Scientist: What is the target, and where is its binding site?

Colleague: It is a putative bacterial mRNA interferase, YoeB. The site spans a strand near the N-terminus and a neighbouring helical surface.

Scientist: Here is the target sequence: MAYHLDFTDQAKEDISKHQKAGTKTVLKKMLSFFEEIIEHPYTGTGKPEPLKHNLSGLWSRRISKEHRLIYEVRDNIVYILSAYGHYL

And here is the starting nanobody: QLQLVESGGGLVQAGGSMRLSCAASGFSDIMVMGWHRQAPGKQRELVAKIFDELETYDDSVKGRFTISRDNTKNTVYLQMNSLKVEDTAVYYCAALAFRGTTMSLYWGQGTQVTVSS

Predicted complex (target, then binder):
């Protein structure tokens, strides 16, 4: 019952920014989230929580003070929408 | 065709050494590679994984096993030293990798490691 992650161009660009910055704690946290989300998208580390209002249907996990992982679960696919900054 | 092919398993005496290899082919971008093992009657467990230069080891193998990766060949290695009978298991290669825009967890077929006393 594993999910698959599908990354938008924005999300892949965000991951590349973290790789180029060399921020190992951020990268380690993001990869842990990806592994968790593949198995259980609504629970785990990083305080997974649903977003509200005009972002309803999306989920957030905290990567760091500055960064959030934003994703949407549809059937057995999880769309990774953003991994850099806040979703403001 | 996406493939993870393990090699290097076999029979070894306790206290001995063995090196496992896993070659990945057909992947566009591999984020994490690693090794898991499954002993008879037990659940599959992480042994070691590597992301970039970040290595993670199970406590039972720290100081005895070393994971390394050759990015030019998309190959991961597990150097196993000071082997114990308790290390006997099927060792599986694993990869967290992209195929296009999709990321999934992929598994090899496994290789048997048997440590005799």
């Amino acid at each position: 019952m594993a999910y698959h992650l599908d990354f938008t161009d924005q999300a892949k660009e965000d991951i590349s920014k973290h790789q180029k910055a060399g921020t190992k704690t951020v990268l380690k946290k993001m990869l842990s989230f990806f592994e968790e989300i593949i198995e259980h998208p609504y629970t785990g580390t990083g305080k997974p929580e649903p977003l509200k209002h005009n972002l309803s249907g999306l989920w957030s996990r905290r990567i760091s003070k500055e960064h959030r992982l934003i994703y949407e679960v549809r059937d057995n696919i999880v769309y990774i929408l953003s991994a850099y900054g806040h979703y403001l | 065709q996406l493939q993870l092919v393990e090699s290097g398993g076999g029979l070894v005496q306790a206290g001995g050494s063995m090196r496992l290899s896993c070659a990945a082919s057909g992947f566009s971008d591999i984020m994490v590679m690693g090794w898991h093992r499954q002993a008879p009657g037990k659940q599959r467990e992480l042994v070691a994984k590597i992301f970039d230069e970040l290595e993670t080891y199970d406590d039972s193998v720290k100081g005895r096993f070393t994971i390394s990766r050759d990015n030019t060949k998309n190959t991961v290695y597990l150097q196993m030293n000071s082997l114990k009978v308790e290390d006997t298991a099927v060792y599986y290669c694993a990869a967290l990798a992209f195929r296009g825009t999709t990321m999934s967890l992929y598994w090899g077929q496994g290789t048997q490691v048997t440590v005799s006393s």

Colleague: Numbering runs sequentially along each chain, without an antibody scheme. All structures and binding outcomes here are computational estimates, and none has been measured. Mutations are always in the binder, made on the parent sequence, meaning the best design so far.

Scientist: Do L96I and F98V, in CDR3, favour or disfavour binding?

Colleague: They strongly disfavour predicted binding. In the parent sequence, L96 rests against target E35 and F98 against target F7. The variant cannot be placed reliably. Losing the aromatic pairing may hurt, but I cannot separate the two mutations.

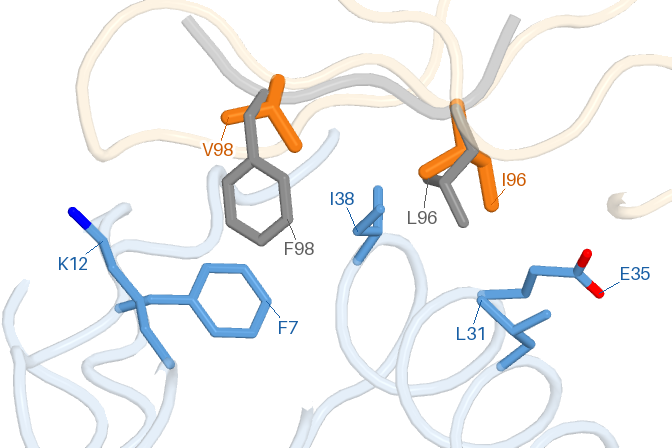
L96I and F98V near target F7 and E35, with old side chains gray, new ones orange and target residues blue. Here and below, any dashes link polar atoms that lie close in one sampled model; a bond that most other predictions lack is treated as absent in the text.

Scientist: What verdict would you give V32I in CDR1 with G100P and T102E in CDR3?

Colleague: Unfavourable; predicted binding goes down. V32 lies against target L31, G100 has no steady contact, and T102 grazes target H4, L5 and D6. The new arrangement is uncertain. Proline might restrict the loop, or glutamate might repel target D6.

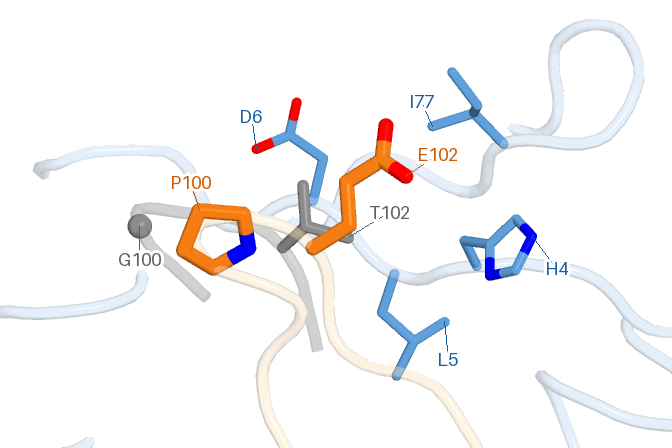
T102E and G100P beside target H4, L5 and D6.

Scientist: How is binding affected by T101F, in CDR3?

Colleague: Very positively in the prediction, so this becomes the parent sequence. Threonine hydrogen-bonds to target D6. Phenylalanine gives that up, keeps the backbone hydrogen bond with target F7, and reaches target T8, D9 and K12. Binder T102 takes over the bond to D6, while F98 meets target K12 and E53 meets target K24, although S104 loses its bond to target H4. The broader coverage probably explains the gain.

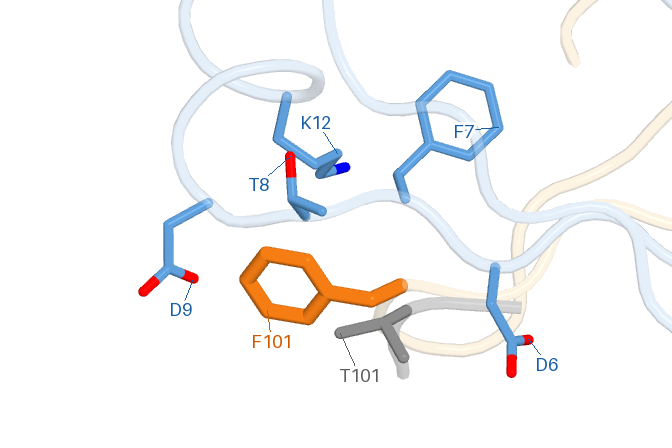
T101F with target D6, F7, T8, D9 and K12.

Scientist: Do M31F in CDR1, L96K and F101N leave affinity intact?

Colleague: No, predicted affinity drops sharply. Beforehand, M31 touches target L31, L96 touches target L31 and E35, and F101 covers the patch just described. No dependable complex emerges afterwards. Putting a charge beside a leucine or removing the ring could each be costly.

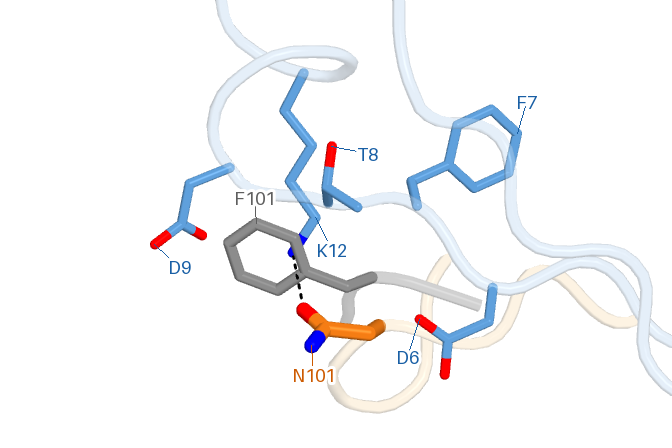
F101N near target F7, T8, D9 and K12.

Scientist: Describe the binding consequence of T102Y.

Colleague: Decline, as modelled. Threonine touches target H4 and hydrogen-bonds to target D6. Tyrosine contacts both, plus target I77, but lacks that bond. Binder S104 regains its bond to H4 and L105 meets target E39, yet M31 leaves target L31 and E53 loses its salt bridge with target K24. The bulky ring may shift the whole binder.

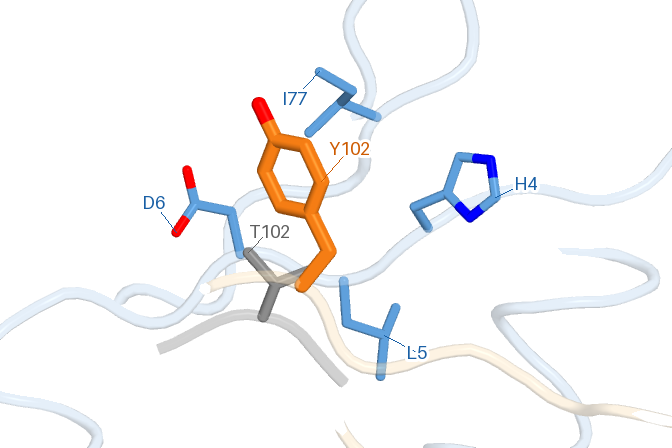
T102Y among target H4, D6 and I77.

Scientist: Do F51Y and T56I in CDR2, together with F101T, favour or disfavour binding?

Colleague: They favour predicted binding, and all three enter the parent sequence. F51 lies against target L27 and L31; tyrosine keeps L31 and adds a hydrogen bond to target Q19, as its hydroxyl allows. T56 only brushes target K28, whereas isoleucine settles against it, plausibly along the lysine's hydrocarbon stem. Position 101 retains only light contact, and binder E53 loses its salt bridge. Since phenylalanine at 101 helps when introduced alone, I suspect the CDR2 mutations outweigh its removal, but neither is tested separately.

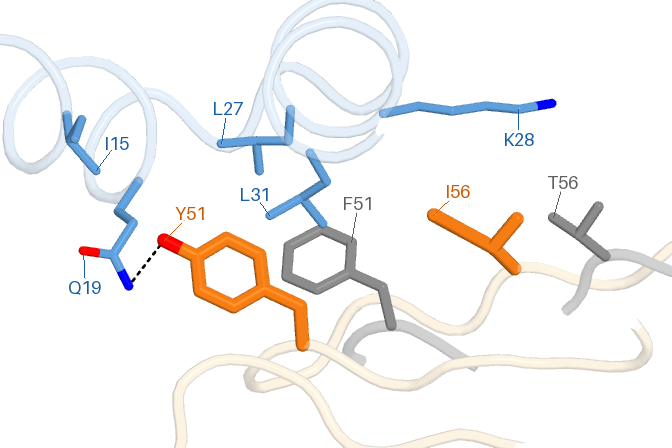
F51Y and T56I with target Q19, L27, K28 and L31.

Scientist: What is your verdict on M31F with K49N in CDR2?

Colleague: Favourable; predicted binding goes up, and both are carried forward. M31 touches target F34, while phenylalanine spans target L31 and F34, a hydrophobic patch that should suit a ring. K49 forms a salt bridge with target E35, which asparagine hardly reaches, but binder framework H36 now hydrogen-bonds to E35. Framework L46 also meets target K28, and Y51 reaches target L27. Either mutation could be responsible.

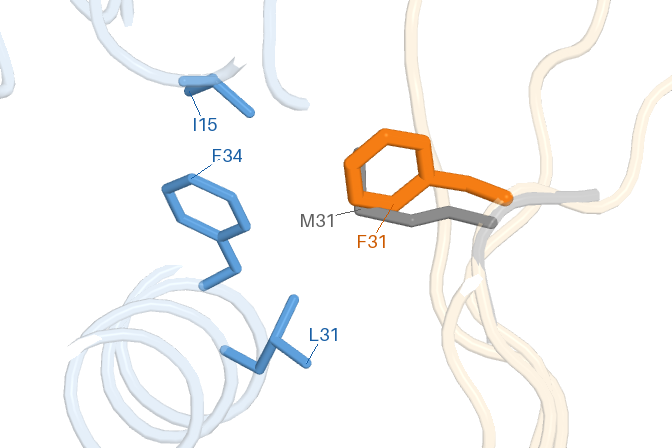
M31F facing target I15, L31 and F34.

Scientist: How is binding affected by F98W, M103Y and S104L, all in CDR3?

Colleague: Very negatively, by prediction. F98 and M103 both sit against target F7. M103 also contacts target L5 and pairs with its backbone, while S104 hydrogen-bonds to target H4. The variant has no trustworthy placement; three larger side chains may overcrowd this strand.

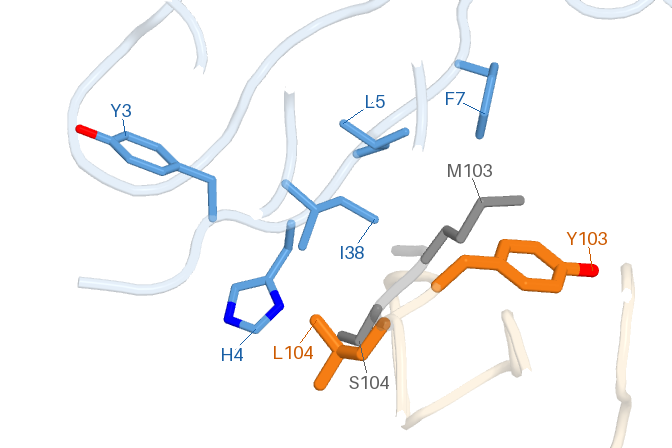
M103Y and S104L, overlaid on the parent's pose, near target H4, L5 and F7.

Scientist: Do T102I and M103L leave affinity intact?

Colleague: No, computed affinity falls a long way. Position 102 moves from target L5 and D6 to H4 and D6, and leucine keeps methionine's partners, so the local contacts explain little. Farther off, the binder loses the H36 bond to target E35, the D52 bond to target Q19 and the L46 contact with target K28. New bonds, including N49 to target E35, apparently do not compensate.

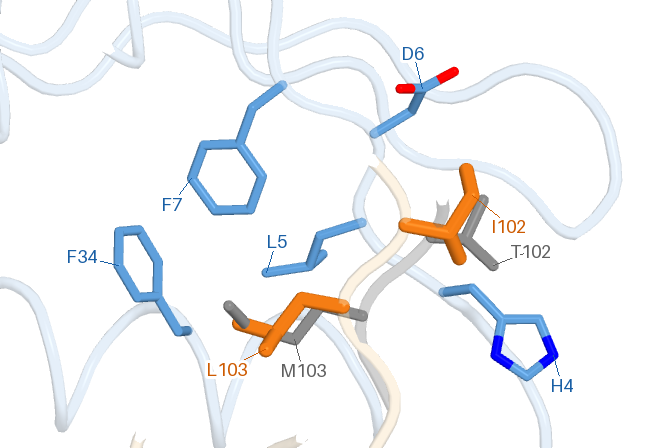
M103L and T102I along target H4, L5, D6 and F7.

Scientist: What is the consequence of F31S with S104E?

Colleague: Decline, and a large predicted one. Serine loses the ring's contacts with target L31 and F34, and neighbouring V32 also leaves L31. Glutamate still touches target H4, but without the hydrogen bond of S104. Uncovering the hydrophobic patch is a plausible cause, though both mutations may contribute.

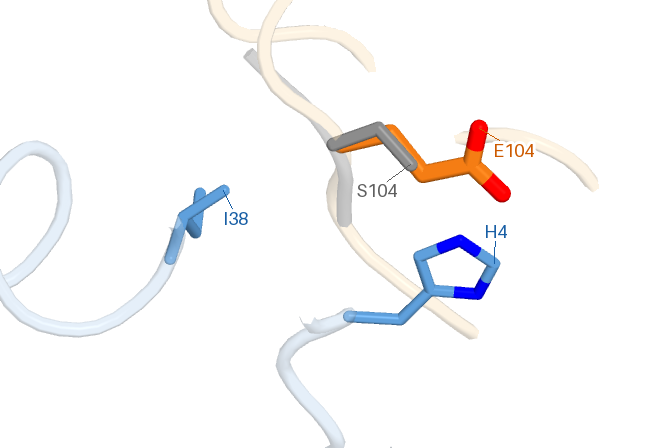
S104E beside target H4 and I38.

Scientist: Does D58W, in CDR2, favour or disfavour binding?

Colleague: It does neither in the prediction, so the parent sequence stays. Aspartate forms a salt bridge with target K28. Tryptophan leans against that lysine instead, and binder D59 takes over the bridge, while W107 loses its bond to target E39. The exchanges seem to cancel.

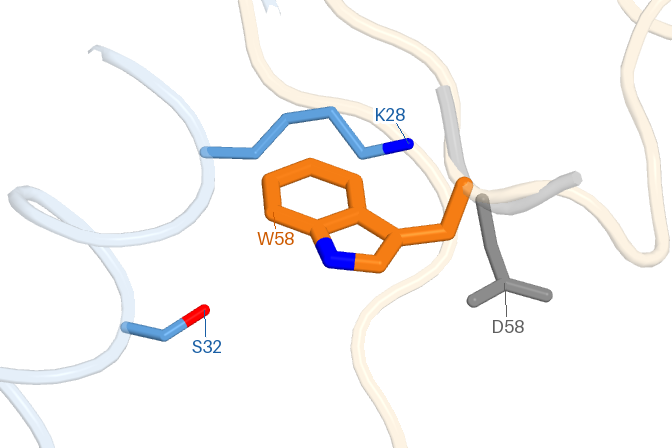
D58W with target K28 and S32.

Scientist: What verdict would you give L105I, in CDR3?

Colleague: Unfavourable; expected binding goes down. Leucine spans target E35, I38 and E39. Isoleucine, branching closer to the backbone, misses E39. That shape difference probably matters, even though binder N49 gains a bond to E35.

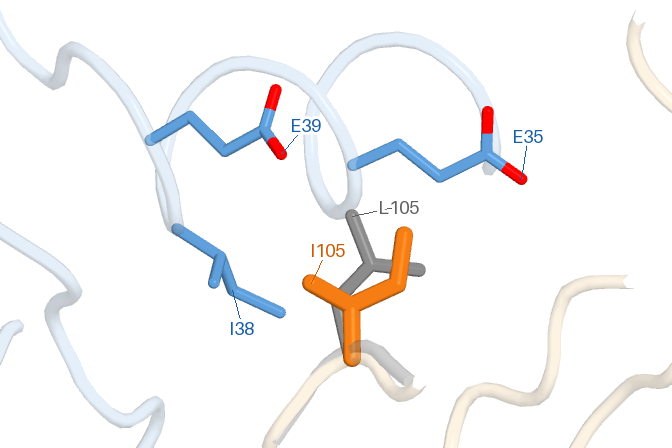
L105I against target E35, I38 and E39.

Scientist: How is binding affected by S104D?

Colleague: It isn't, really, according to the prediction, and serine stays. Aspartate preserves the hydrogen bond to target H4, while binder L96 gains contact with target F34 and T102 with H4. A short polar side chain appears sufficient here.

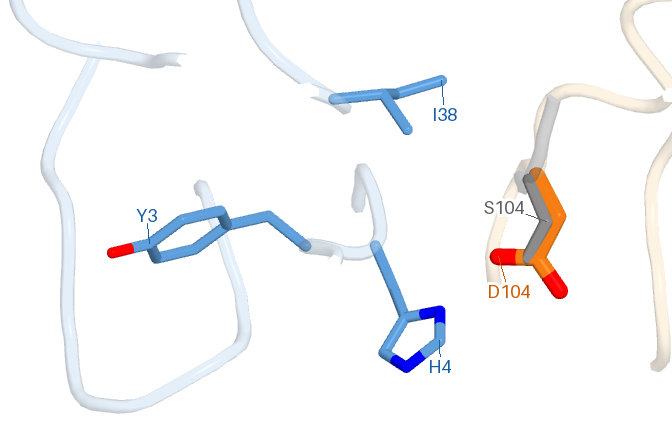
S104D near target Y3, H4 and I38.

Scientist: Does S104P leave affinity intact?

Colleague: No, predicted affinity drops steeply, and the binder's position becomes uncertain. Proline has neither a polar side chain to offer target H4 nor a backbone amide hydrogen. It may also distort the adjacent pairing of M103 with target L5.

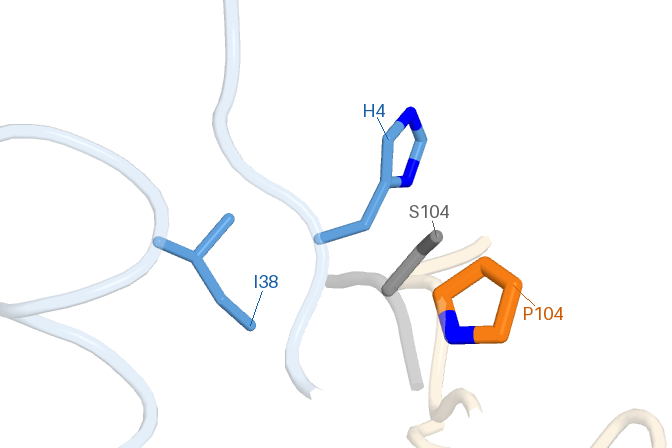
S104P next to target H4 and I38.

Scientist: Give me a verdict on M103Y, S104Q and L105F together.

Colleague: Decline, predicted to be severe. The original residues connect target H4, L5 and F7 on the strand with E35, I38 and E39 on the helix. The variant's contacts cannot be read reliably. Crowding is plausible, and both designs containing M103Y fare badly, but neither isolates it.

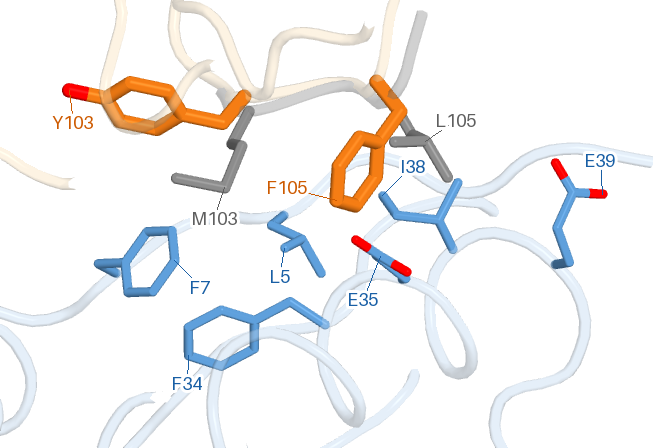
M103Y and L105F with target L5, F7, E35, I38 and E39.

Scientist: Does I56R favour or disfavour binding?

Colleague: It heavily disfavours predicted binding. Isoleucine nestles against target L27 and K28, and with arginine no convincing complex appears. A long, positive side chain may both fit poorly and repel the lysine.

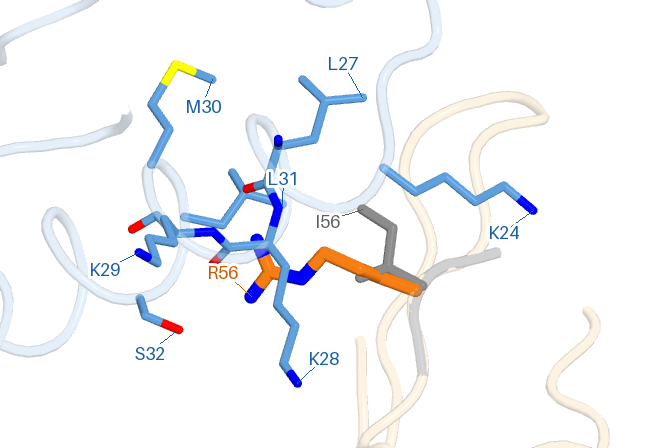
I56R, overlaid on the parent's pose, near target K24, L27, K28 and L31.

Scientist: And your verdict on I56M?

Colleague: Unfavourable; modelled binding goes far down. Methionine keeps target K28 but trades target L27 for L31. Binder L46 and D58 lose their interactions with K28, and D52 its bond to target Q19. Since methionine is uncharged, shape probably matters here beyond charge.

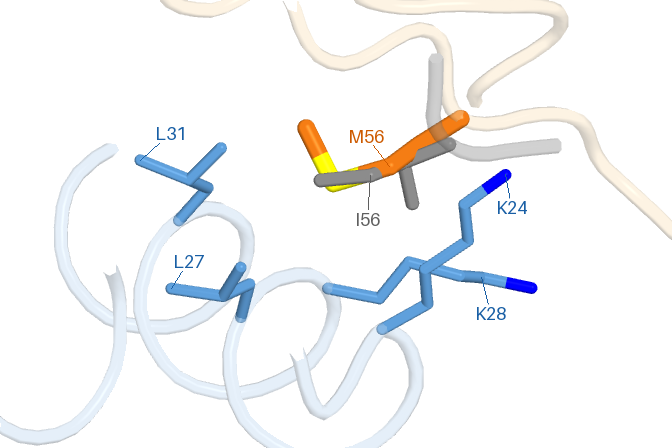
I56M among target L27, K28 and L31.

Scientist: Which design comes out best overall?

Colleague: The one carrying M31F, K49N, F51Y and T56I, with position 101 back to threonine. It is predicted to bind far better than the start, with a confidently modelled interface.

Its sequence is: QLQLVESGGGLVQAGGSMRLSCAASGFSDIFVMGWHRQAPGKQRELVANIYDELEIYDDSVKGRFTISRDNTKNTVYLQMNSLKVEDTAVYYCAALAFRGTTMSLYWGQGTQVTVSS

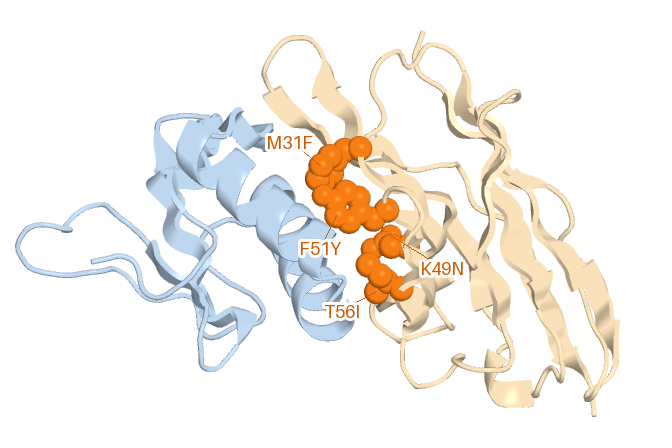
The whole complex, target pale blue and binder pale orange, with M31F, K49N, F51Y and T56I as orange spheres.

Scientist: So what does this target want from a binder?

Colleague: On the helices, the predictions favour hydrophobic cover for target L27, L31 and F34: an aromatic ring at binder 31, valine at 32, tyrosine at 51 and compact isoleucine at 56. Polar partners surround these, with binder D52 at target Q19, D58 at K28, H36 at E35 and W107 at E39.

In CDR3, they favour F98 and M103 against target F7, backbone pairing between M103 and target L5, threonine at 102, and a short hydrogen-bonding residue at 104 for target H4. Leucines at 96 and 105 lie against the helix around target E35. Phenylalanine at 101 helps in the starting background, though the best design does without it.

The predictions argue against long side chains at 56, proline at 104 and isoleucine at 105. Combined mutations also suggest avoiding a small polar residue at 31 or added bulk across 102 to 105.